Q: The target is a DUF1566 domain-containing protein from Myxococcota: MARVRSLVLPAALALFAGFGPSACADDPDIAPGLEWEPCDHGRSYVDGVCDGPALLETWTEATNVCASMIAEETGSRWRLPTPDELSALILAHPEFDPARRWSNARSDDPEKKGHPIAIDHGGYPQDQDPGKKVRFRCVKD

The starting design is a 92-residue minibinder: SEPSEEELREYALEMLRYATLVEDFGAENREAVLLERLGLSSREEAEEAVRELRELVEIKDRYGEEAQRLLSSRFSEEEFEDAYESLRRFVQ

The two are predicted to dock like this:
């Protein structure tokens, strides 16, 4: 019961307290020209709702999955999002399933030896074991 | 007393939310994580949060199979178990 307030209140209270009817409408096109998968990868988008468990993959596999998605038009490529793109998307969508999700970046910390960055449910970057299987959501320029 | 299905679903979702935030940390770092990452203002708030997180772990101990089943359309068994282990380690 009170647990939701512990998680949501510190950062999200200022945001939630300030908005009226939520902007749950269109794609959260945080940057012009971006197109996002409508669900975490592997889930089905049915009647405006995501259904089924997401596909979990290692960082390398998730990168390859996004890169292998076919775009028939020249100049369009699916990819993992940058950390900033993904963090902005997550913060705009508090209804997303709580999970870590892969970005396309690696940590700059020399102690982490190039660990990839996953974004947590609070929108924060985390140096994540590249062999762990986590959610991802591809984006297209 | 026995939680309703709705209450159990909500407790399990709350467990999953916290697990994403604390996955890489154990009990030895817990107050710092709560103050710095979750933005709690005081040690007293951090201590209360730990008590609440322990309650979430106890719900999984008693009702984990039912909780997992209730969330199976959204979360895999692997995700549910990983979250439980992360949170259990954090609140030990």
């Amino acid at each position: 019961m009170a647990r939701v307030r512990s998680l949501v209140l510190p950062a999200a209270l200022a945001l939630f307290a300030g908005f009226g009817p939520s902007a749950c409408a269109d794609d959260p096109d945080i940057a012009p020209g971006l197109e996002w998968e409508p669900c975490d990868h592997g889930r089905s988008y049915v009647d405006g709702v995501c259904d089924g468990p997401a596909l979990l993959e290692t960082w390398t596999e998730a990168t390859n999955v996004c890169a292998s998605m076919i775009a028939e038009e020249t100049g369009s490529r699916w990819r993992l999002p940058t950390p900033d793109e993904l963090s902005a998307l997550i913060l705009a969508h508090p209804e997303f399933d709580p999970a870590r999700r892969w970005s396309n970046a690696r940590s700059d910390d020399p102690e982490k030896k190039g660990h990839p960055i996953a974004i947590d449910h609070g929108g924060y970057p985390q140096d994540q074991d590249p062999g762990k299987k986590v959610r991802f959501r591809c984006v297209k320029d | 007393s026995e939680p309703s299905e709705e209450e159990l679903r909500e407790y399990a979702l709350e467990m999953l939310r916290y697990a994403t935030l604390v996955e890489d940390f154990g009990a030895e770092n817990r107050e710092a994580v709560l103050l710095e990452r979750l933005g709690l203002s005081s040690r007293e708030e951090a201590e209360e949060a730990v008590r609440e997180l322990r309650e979430l772990v106890e719900i999984k101990d008693r009702y984990g199979e039912e909780a997992q089943r209730l969330l199976s359309s959204r979360f895999s068994e692997e995700e549910f178990e990983d979250a439980y282990e992360s949170l259990r380690r954090f609140v030990q």

Where do they meet?

A: The binder's first helix lies against the target's N-terminal stretch and a patch around Pro98, Arg100 and His121. A later binder loop and helix reach target Gly52, Leu56, Asp97 and Arg135. All structures and binding effects here are computed predictions rather than measurements.

Q: One candidate is Phe25Tyr/Ser73Arg, both in binder loops. Phe25 has no lasting contact, while Ser73 makes a backbone hydrogen bond with target Gly52. Is the pair predicted to undermine what the starting design does well?

A: No, it builds on it and becomes the baseline, the best design so far. Arg73 keeps that bond and adds a salt bridge to target Asp51 and a backbone hydrogen bond to target Arg43. Tyr25 grazes target Gln126. Charge pairing is a plausible reason, though neither substitution appears alone.

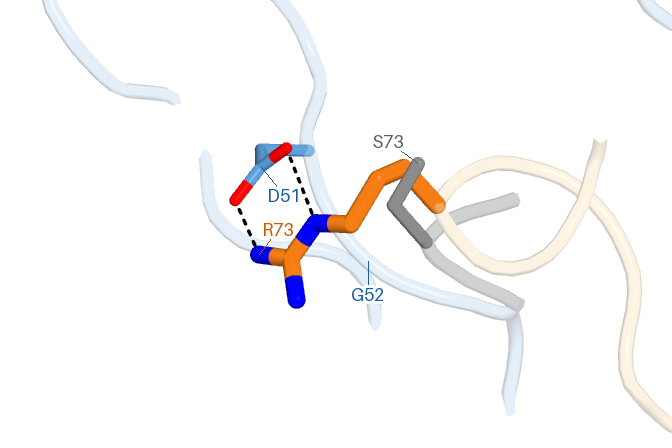
Ser73Arg beside target Asp51 and Gly52, with the old side chain gray, the new one orange and target residues blue. Throughout, dashed lines are the polar contacts of just the one model drawn; some don't hold up in repeat predictions, and the text doesn't count them.

Q: Tyr11Phe/Glu14Gln alters the first helix, where Tyr11 rests against target Val4, and Glu14 hydrogen-bonds to target Ser6 and the Leu7 backbone. Do the predictions say it favours binding or disfavours it?

A: Neither, it seems, so the baseline stays. Phe11 loses its contact, and Gln14 only brushes target Leu7 and Leu9. Binder Leu40 and Leu56 find contacts along the same stretch, which may compensate.

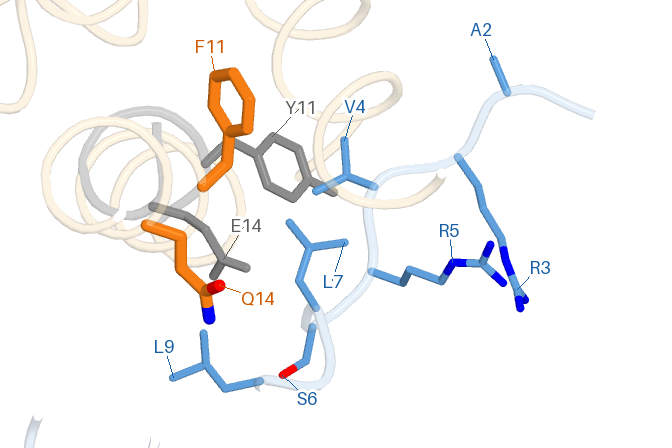
Glu14Gln and Tyr11Phe with the target stretch from Ala2 to Leu7, and Leu9.

Q: Consider Leu13Gln/Glu52Gln. Binder Leu13, in the first helix, skims target Pro98, and Glu52, in the third, leans on target Leu7. Does it raise, lower or preserve predicted binding?

A: It lowers it, and the pair is dropped. Gln52 still meets Leu7, but Gln13 has no stable partner, and binder Thr20 loses target His121. A polar amide may suit the proline's nonpolar ring less well than leucine, although the two effects cannot be separated.

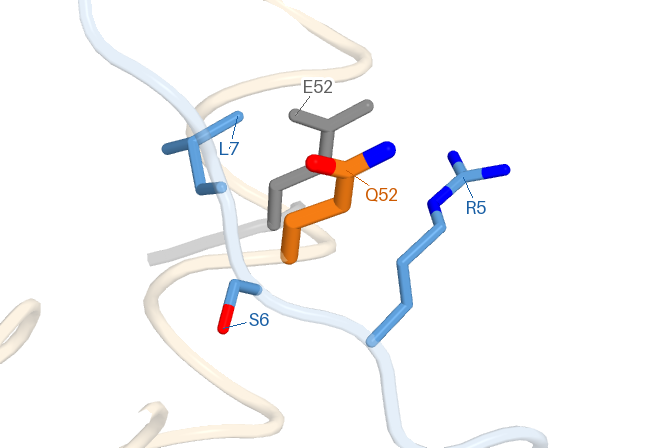
Glu52Gln near target Arg5, Ser6 and Leu7.

Q: Glu14Pro replaces the first-helix glutamate bonded to target Ser6 and Leu7. Is that expected to undermine the baseline?

A: Yes, it does, and it is discarded. Pro14 makes no lasting contact, and binder Tyr11 and Thr20 lose target Val4 and His121. Glutamine also gave up the hydrogen bonds without an overall cost, so the likelier problem is the helix: proline lacks the backbone NH that helical bonding needs.

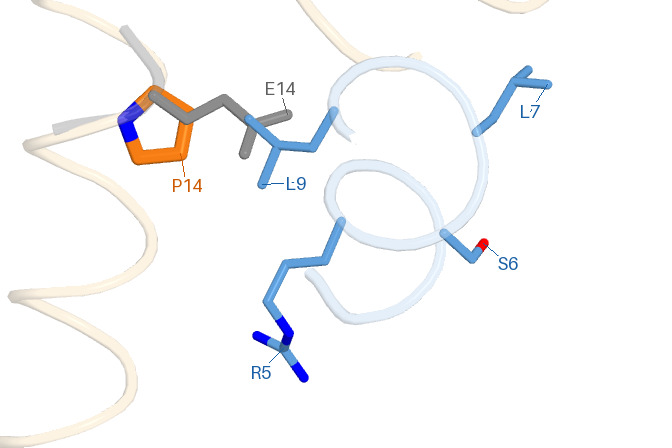
Glu14Pro near target Arg5, Ser6, Leu7 and Leu9.

Q: Tyr11Met/Glu52Asn changes the helical residues touching target Val4 and Leu7, respectively. Is binding predicted to be favoured or disfavoured?

A: Apparently neither, and the baseline stands. Met11 and Asn52 keep the same partners. Position 52 seems not to need its charge here, which casts more suspicion on Leu13Gln in the earlier pair.

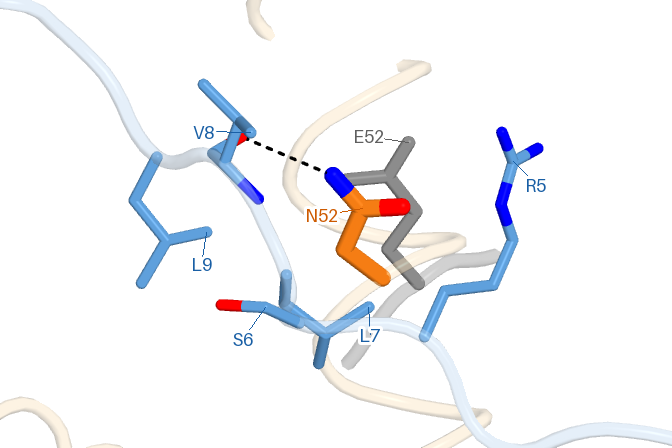
Glu52Asn beside target residues Arg5 through Leu9.

Q: Consider Tyr11Phe alone, removing the hydroxyl from the ring beside target Val4. Does computed binding rise, fall or hold?

A: It holds, so Tyr11 stays. Phe11 loses Val4, and binder Leu53 loses target Leu7, suggesting that neither contact contributes much.

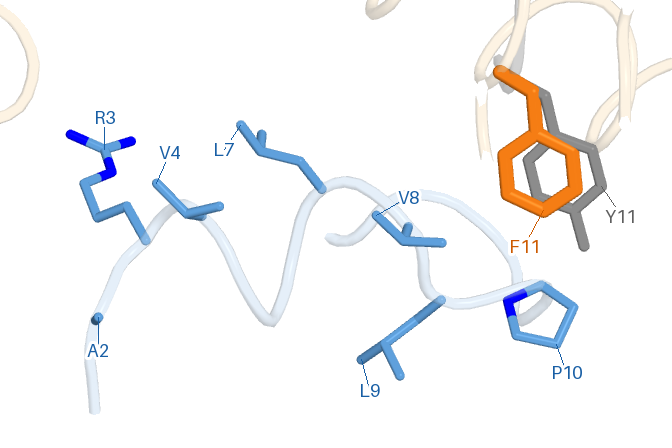
Tyr11Phe with target Ala2 to Val4 and Leu7 to Pro10.

Q: Glu10Ile changes a first-helix residue with no regular target partner. Does it set the baseline back in the predictions?

A: No, it keeps pace, but is not adopted. Ile10 finds no partner either, so the added hydrophobic surface probably goes unused. New contacts from binder Leu40 and Glu52 to target Leu9 and Val8 bring no clear gain.

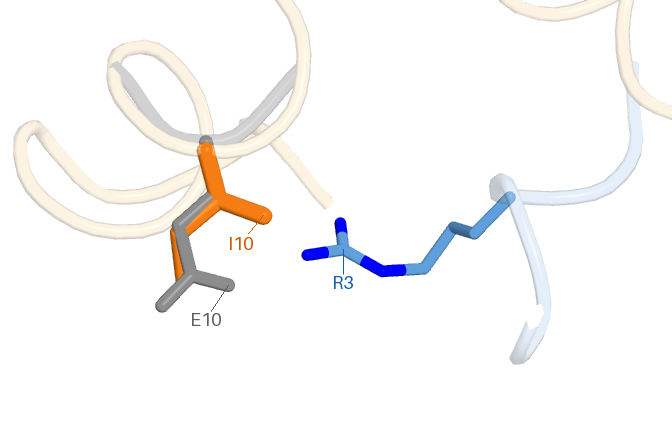
Glu10Ile near target Arg3.

Q: Pro3Ile sits in the binder's opening loop, where the proline just reaches target Met1. Does it help or hinder modelled binding?

A: Neither, it seems, and Pro3 remains. Ile3 has no persistent contact. A glancing touch between chain ends probably offers little to lose.

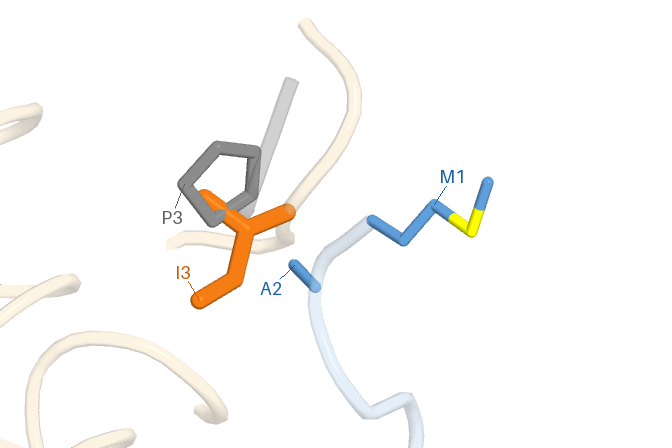
Pro3Ile near target Met1 and Ala2.

Q: Consider Arg17Tyr, in the first helix, where the arginine lies against target Pro98 and His121. Is binding expected to rise, fall or stay level?

A: It is expected to rise, and this becomes the baseline. Tyr17 keeps both partners and adds target Leu15. Binder Leu13 and Glu14 gain target Phe16 and Ala12, while binder Glu52 and Leu53 stop packing against target Leu7. A broad aromatic ring probably fits among leucine, proline and histidine better than a flexible, charged chain.

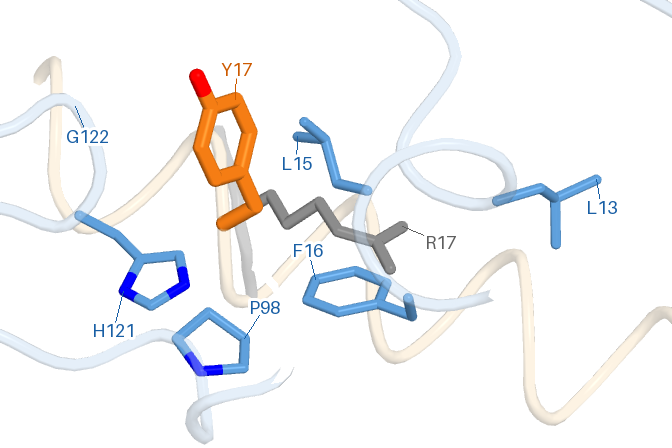
Arg17Tyr among target Leu13, Leu15, Phe16, Pro98, His121 and Gly122.

Q: In Ile59Leu/Ser76Thr, third-helix Ile59 has no settled contact, and loop residue Ser76 lightly meets target Pro53 and Leu56. Do the predictions favour or disfavour it?

A: They favour it, and both substitutions join the baseline. Leu59 lies against target Arg3, and Thr76 against Pro53. Leucine's different branching and threonine's extra methyl may each improve the fit, though the credit cannot be divided. The gain comes despite losses, including binder Asp24's salt bridge to target Arg100.

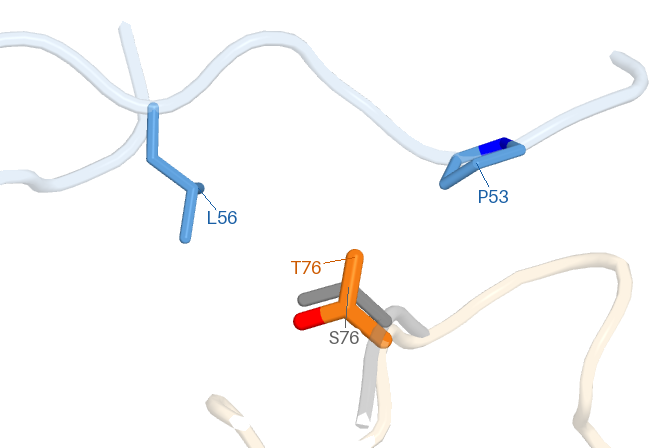
Ser76Thr beside target Pro53 and Leu56.

Q: Consider Asp24Tyr, at a loop position now only grazing target Arg100 and Gln128. Does it raise, lower or preserve computed binding?

A: It lowers it, so Asp24 stays. Tyr24 finds no firm contact, and binder Glu23, Tyr25 and Arg37 lose hydrogen bonds to target Arg100, Gln126 and Tyr124, respectively. The bulky ring may unsettle the loop that positions its neighbours.

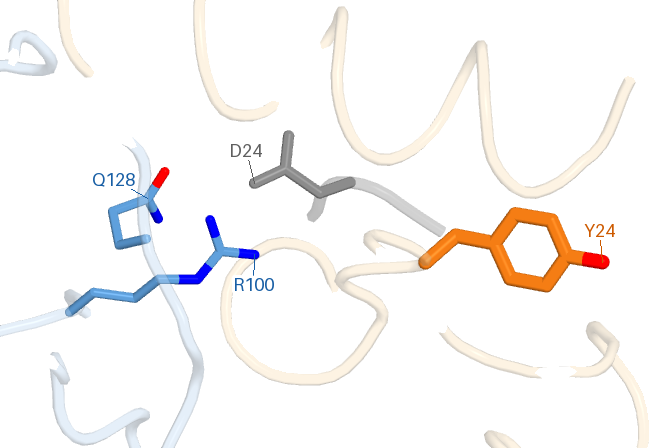
Asp24Tyr near target Arg100 and Gln128.

Q: Glu10Asp shortens a first-helix side chain that now touches target Leu13. Is it predicted to undermine the baseline?

A: No, it keeps pace, and the baseline is unchanged. Asp10 no longer reaches the leucine. With isoleucine also tolerated earlier, position 10 looks peripheral.

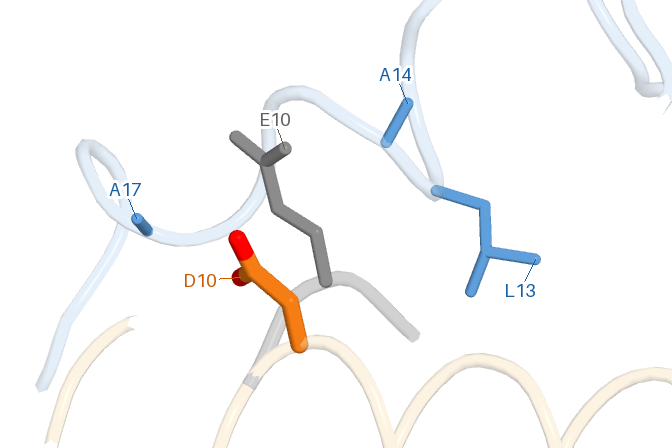
Glu10Asp near target Leu13, Ala14 and Ala17.

Q: Glu45Phe/Tyr63Arg alters the third helix. Glu45 skims target Val8, while Tyr63 rests on target Met1 and hydrogen-bonds to its backbone. Is that good or bad for predicted binding?

A: It is very bad for it, and the pair is rejected. No reliable bound arrangement emerges, so new contacts cannot explain the result. Losing the tyrosine or exposing a phenylalanine might matter, but neither can be singled out.

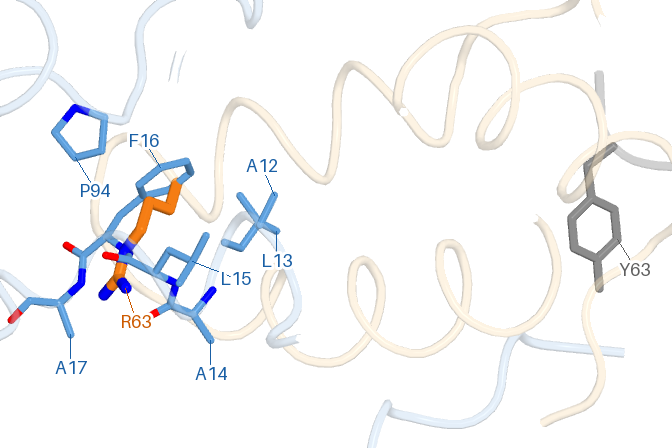
Tyr63Arg, with the variant overlaid on the earlier design's pose, near target Ala12 through Ala17 and Pro94.

Q: Consider Thr20Ile/Glu23Asp. First-helix Thr20 meets target Ala99, Asp120 and His121, hydrogen-bonding to the His121 backbone. Loop residue Glu23 forms salt bridges with target Arg100 and Lys132. Does expected binding go up, go down or hold?

A: It goes down, and neither is kept. Ile20 still nestles into the patch, and both positions keep backbone bonds to Arg100. But isoleucine has no hydroxyl for the His121 bond, and the shorter Asp23 bridges only to Lys132. Binder Leu13 and Leu16 also lose target Pro98. Either lost polar interaction could contribute.

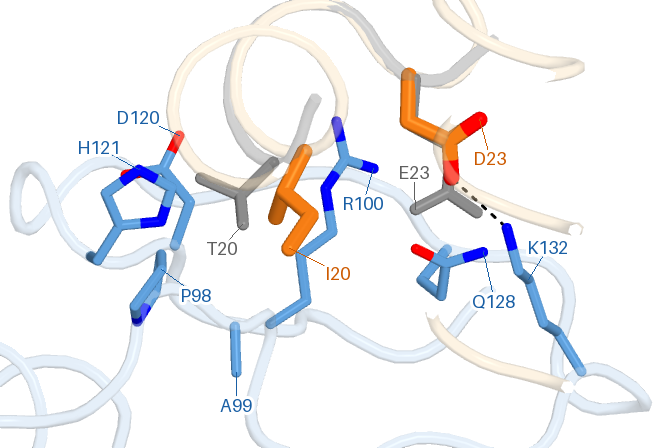
Thr20Ile and Glu23Asp with target Pro98, Ala99, Arg100, Asp120, His121, Gln128 and Lys132.

Q: Leu38Arg puts a charge in the second helix, where the leucine has slight contact with target Leu9. Is it expected to undermine the baseline?

A: Yes, and Leu38 is retained. Arg38 has no steady partner, and binder Glu23 loses its hold on target Arg100, salt bridge included. The local contacts do not explain that loss, though replacing leucine may disturb the binder's own packing.

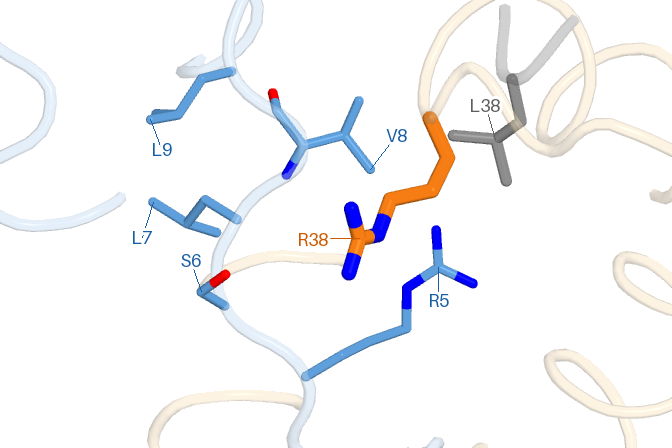
Leu38Arg near target residues Arg5 through Leu9.

Q: Glu6Tyr/Tyr18Pro changes the first helix. Glu6 brushes target Leu13, while Tyr18 lies against target Leu9 and hydrogen-bonds to the Pro10 backbone. Is binding predicted to be favoured or disfavoured?

A: Strongly disfavoured, so the baseline stays. Neither new residue holds a contact, and the binder shifts position. Binder Leu16 loses target Pro98, and binder Thr20 loses target Asp120 and its His121 bond. Proline probably distorts the main binding helix, although Glu6Tyr may share the blame.

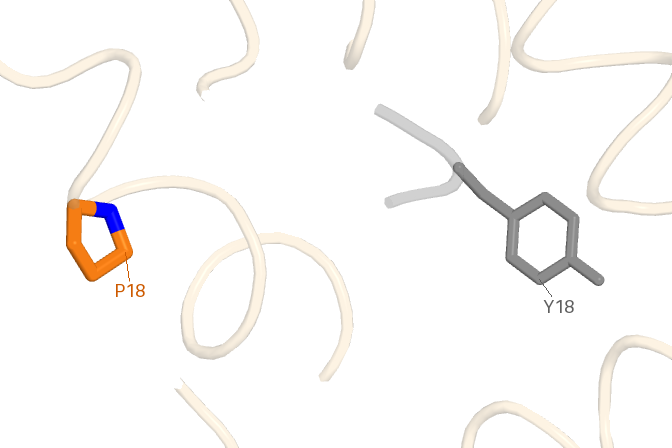
Tyr18Pro, with the old binder overlaid on the new pose and no target residue close enough to draw.

Q: Which design is best overall?

A: The one carrying Arg17Tyr/Phe25Tyr/Ile59Leu/Ser73Arg/Ser76Thr. It is predicted to bind far better than the start, with a confidently modelled interface.

Its sequence is: SEPSEEELREYALEMLYYATLVEDYGAENREAVLLERLGLSSREEAEEAVRELRELVELKDRYGEEAQRLLSRRFTEEEFEDAYESLRRFVQ

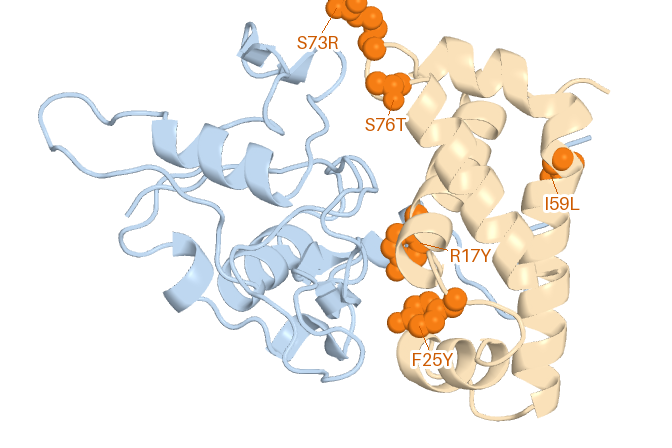
The whole final complex, with the target pale blue, the binder pale orange and side chains that differ from the start as orange spheres.

Q: What does this target want from a binder?

A: The predictions favour an intact first helix covering target Pro98 with binder Leu13, Leu16 and an aromatic ring at 17, the only improvement traced to one substitution. They also favour keeping binder Tyr18 beside target Leu9, a small hydroxyl-bearing residue at 20 for target His121, and a long acidic one at 23 for target Arg100 and Lys132.

In the later binder loop and helix, the favoured design pairs complementary charges: Arg73 with target Asp51, Arg74 with target Asp97, and Glu79 with target Arg135. Binder Phe75 and Thr76 lie against target Pro98 and Pro53, binder Tyr25 bonds to target Gln126, and binder Leu59 and Tyr63 meet the target's N-terminus. The evidence for these comes from paired substitutions or contacts alone.

Binder positions 3, 10 and 11 look tolerant. The predictions argue against proline within the first helix, a bulky ring at 24, arginine at 38 and the Glu45Phe/Tyr63Arg pair, and more tentatively against a polar residue at 13.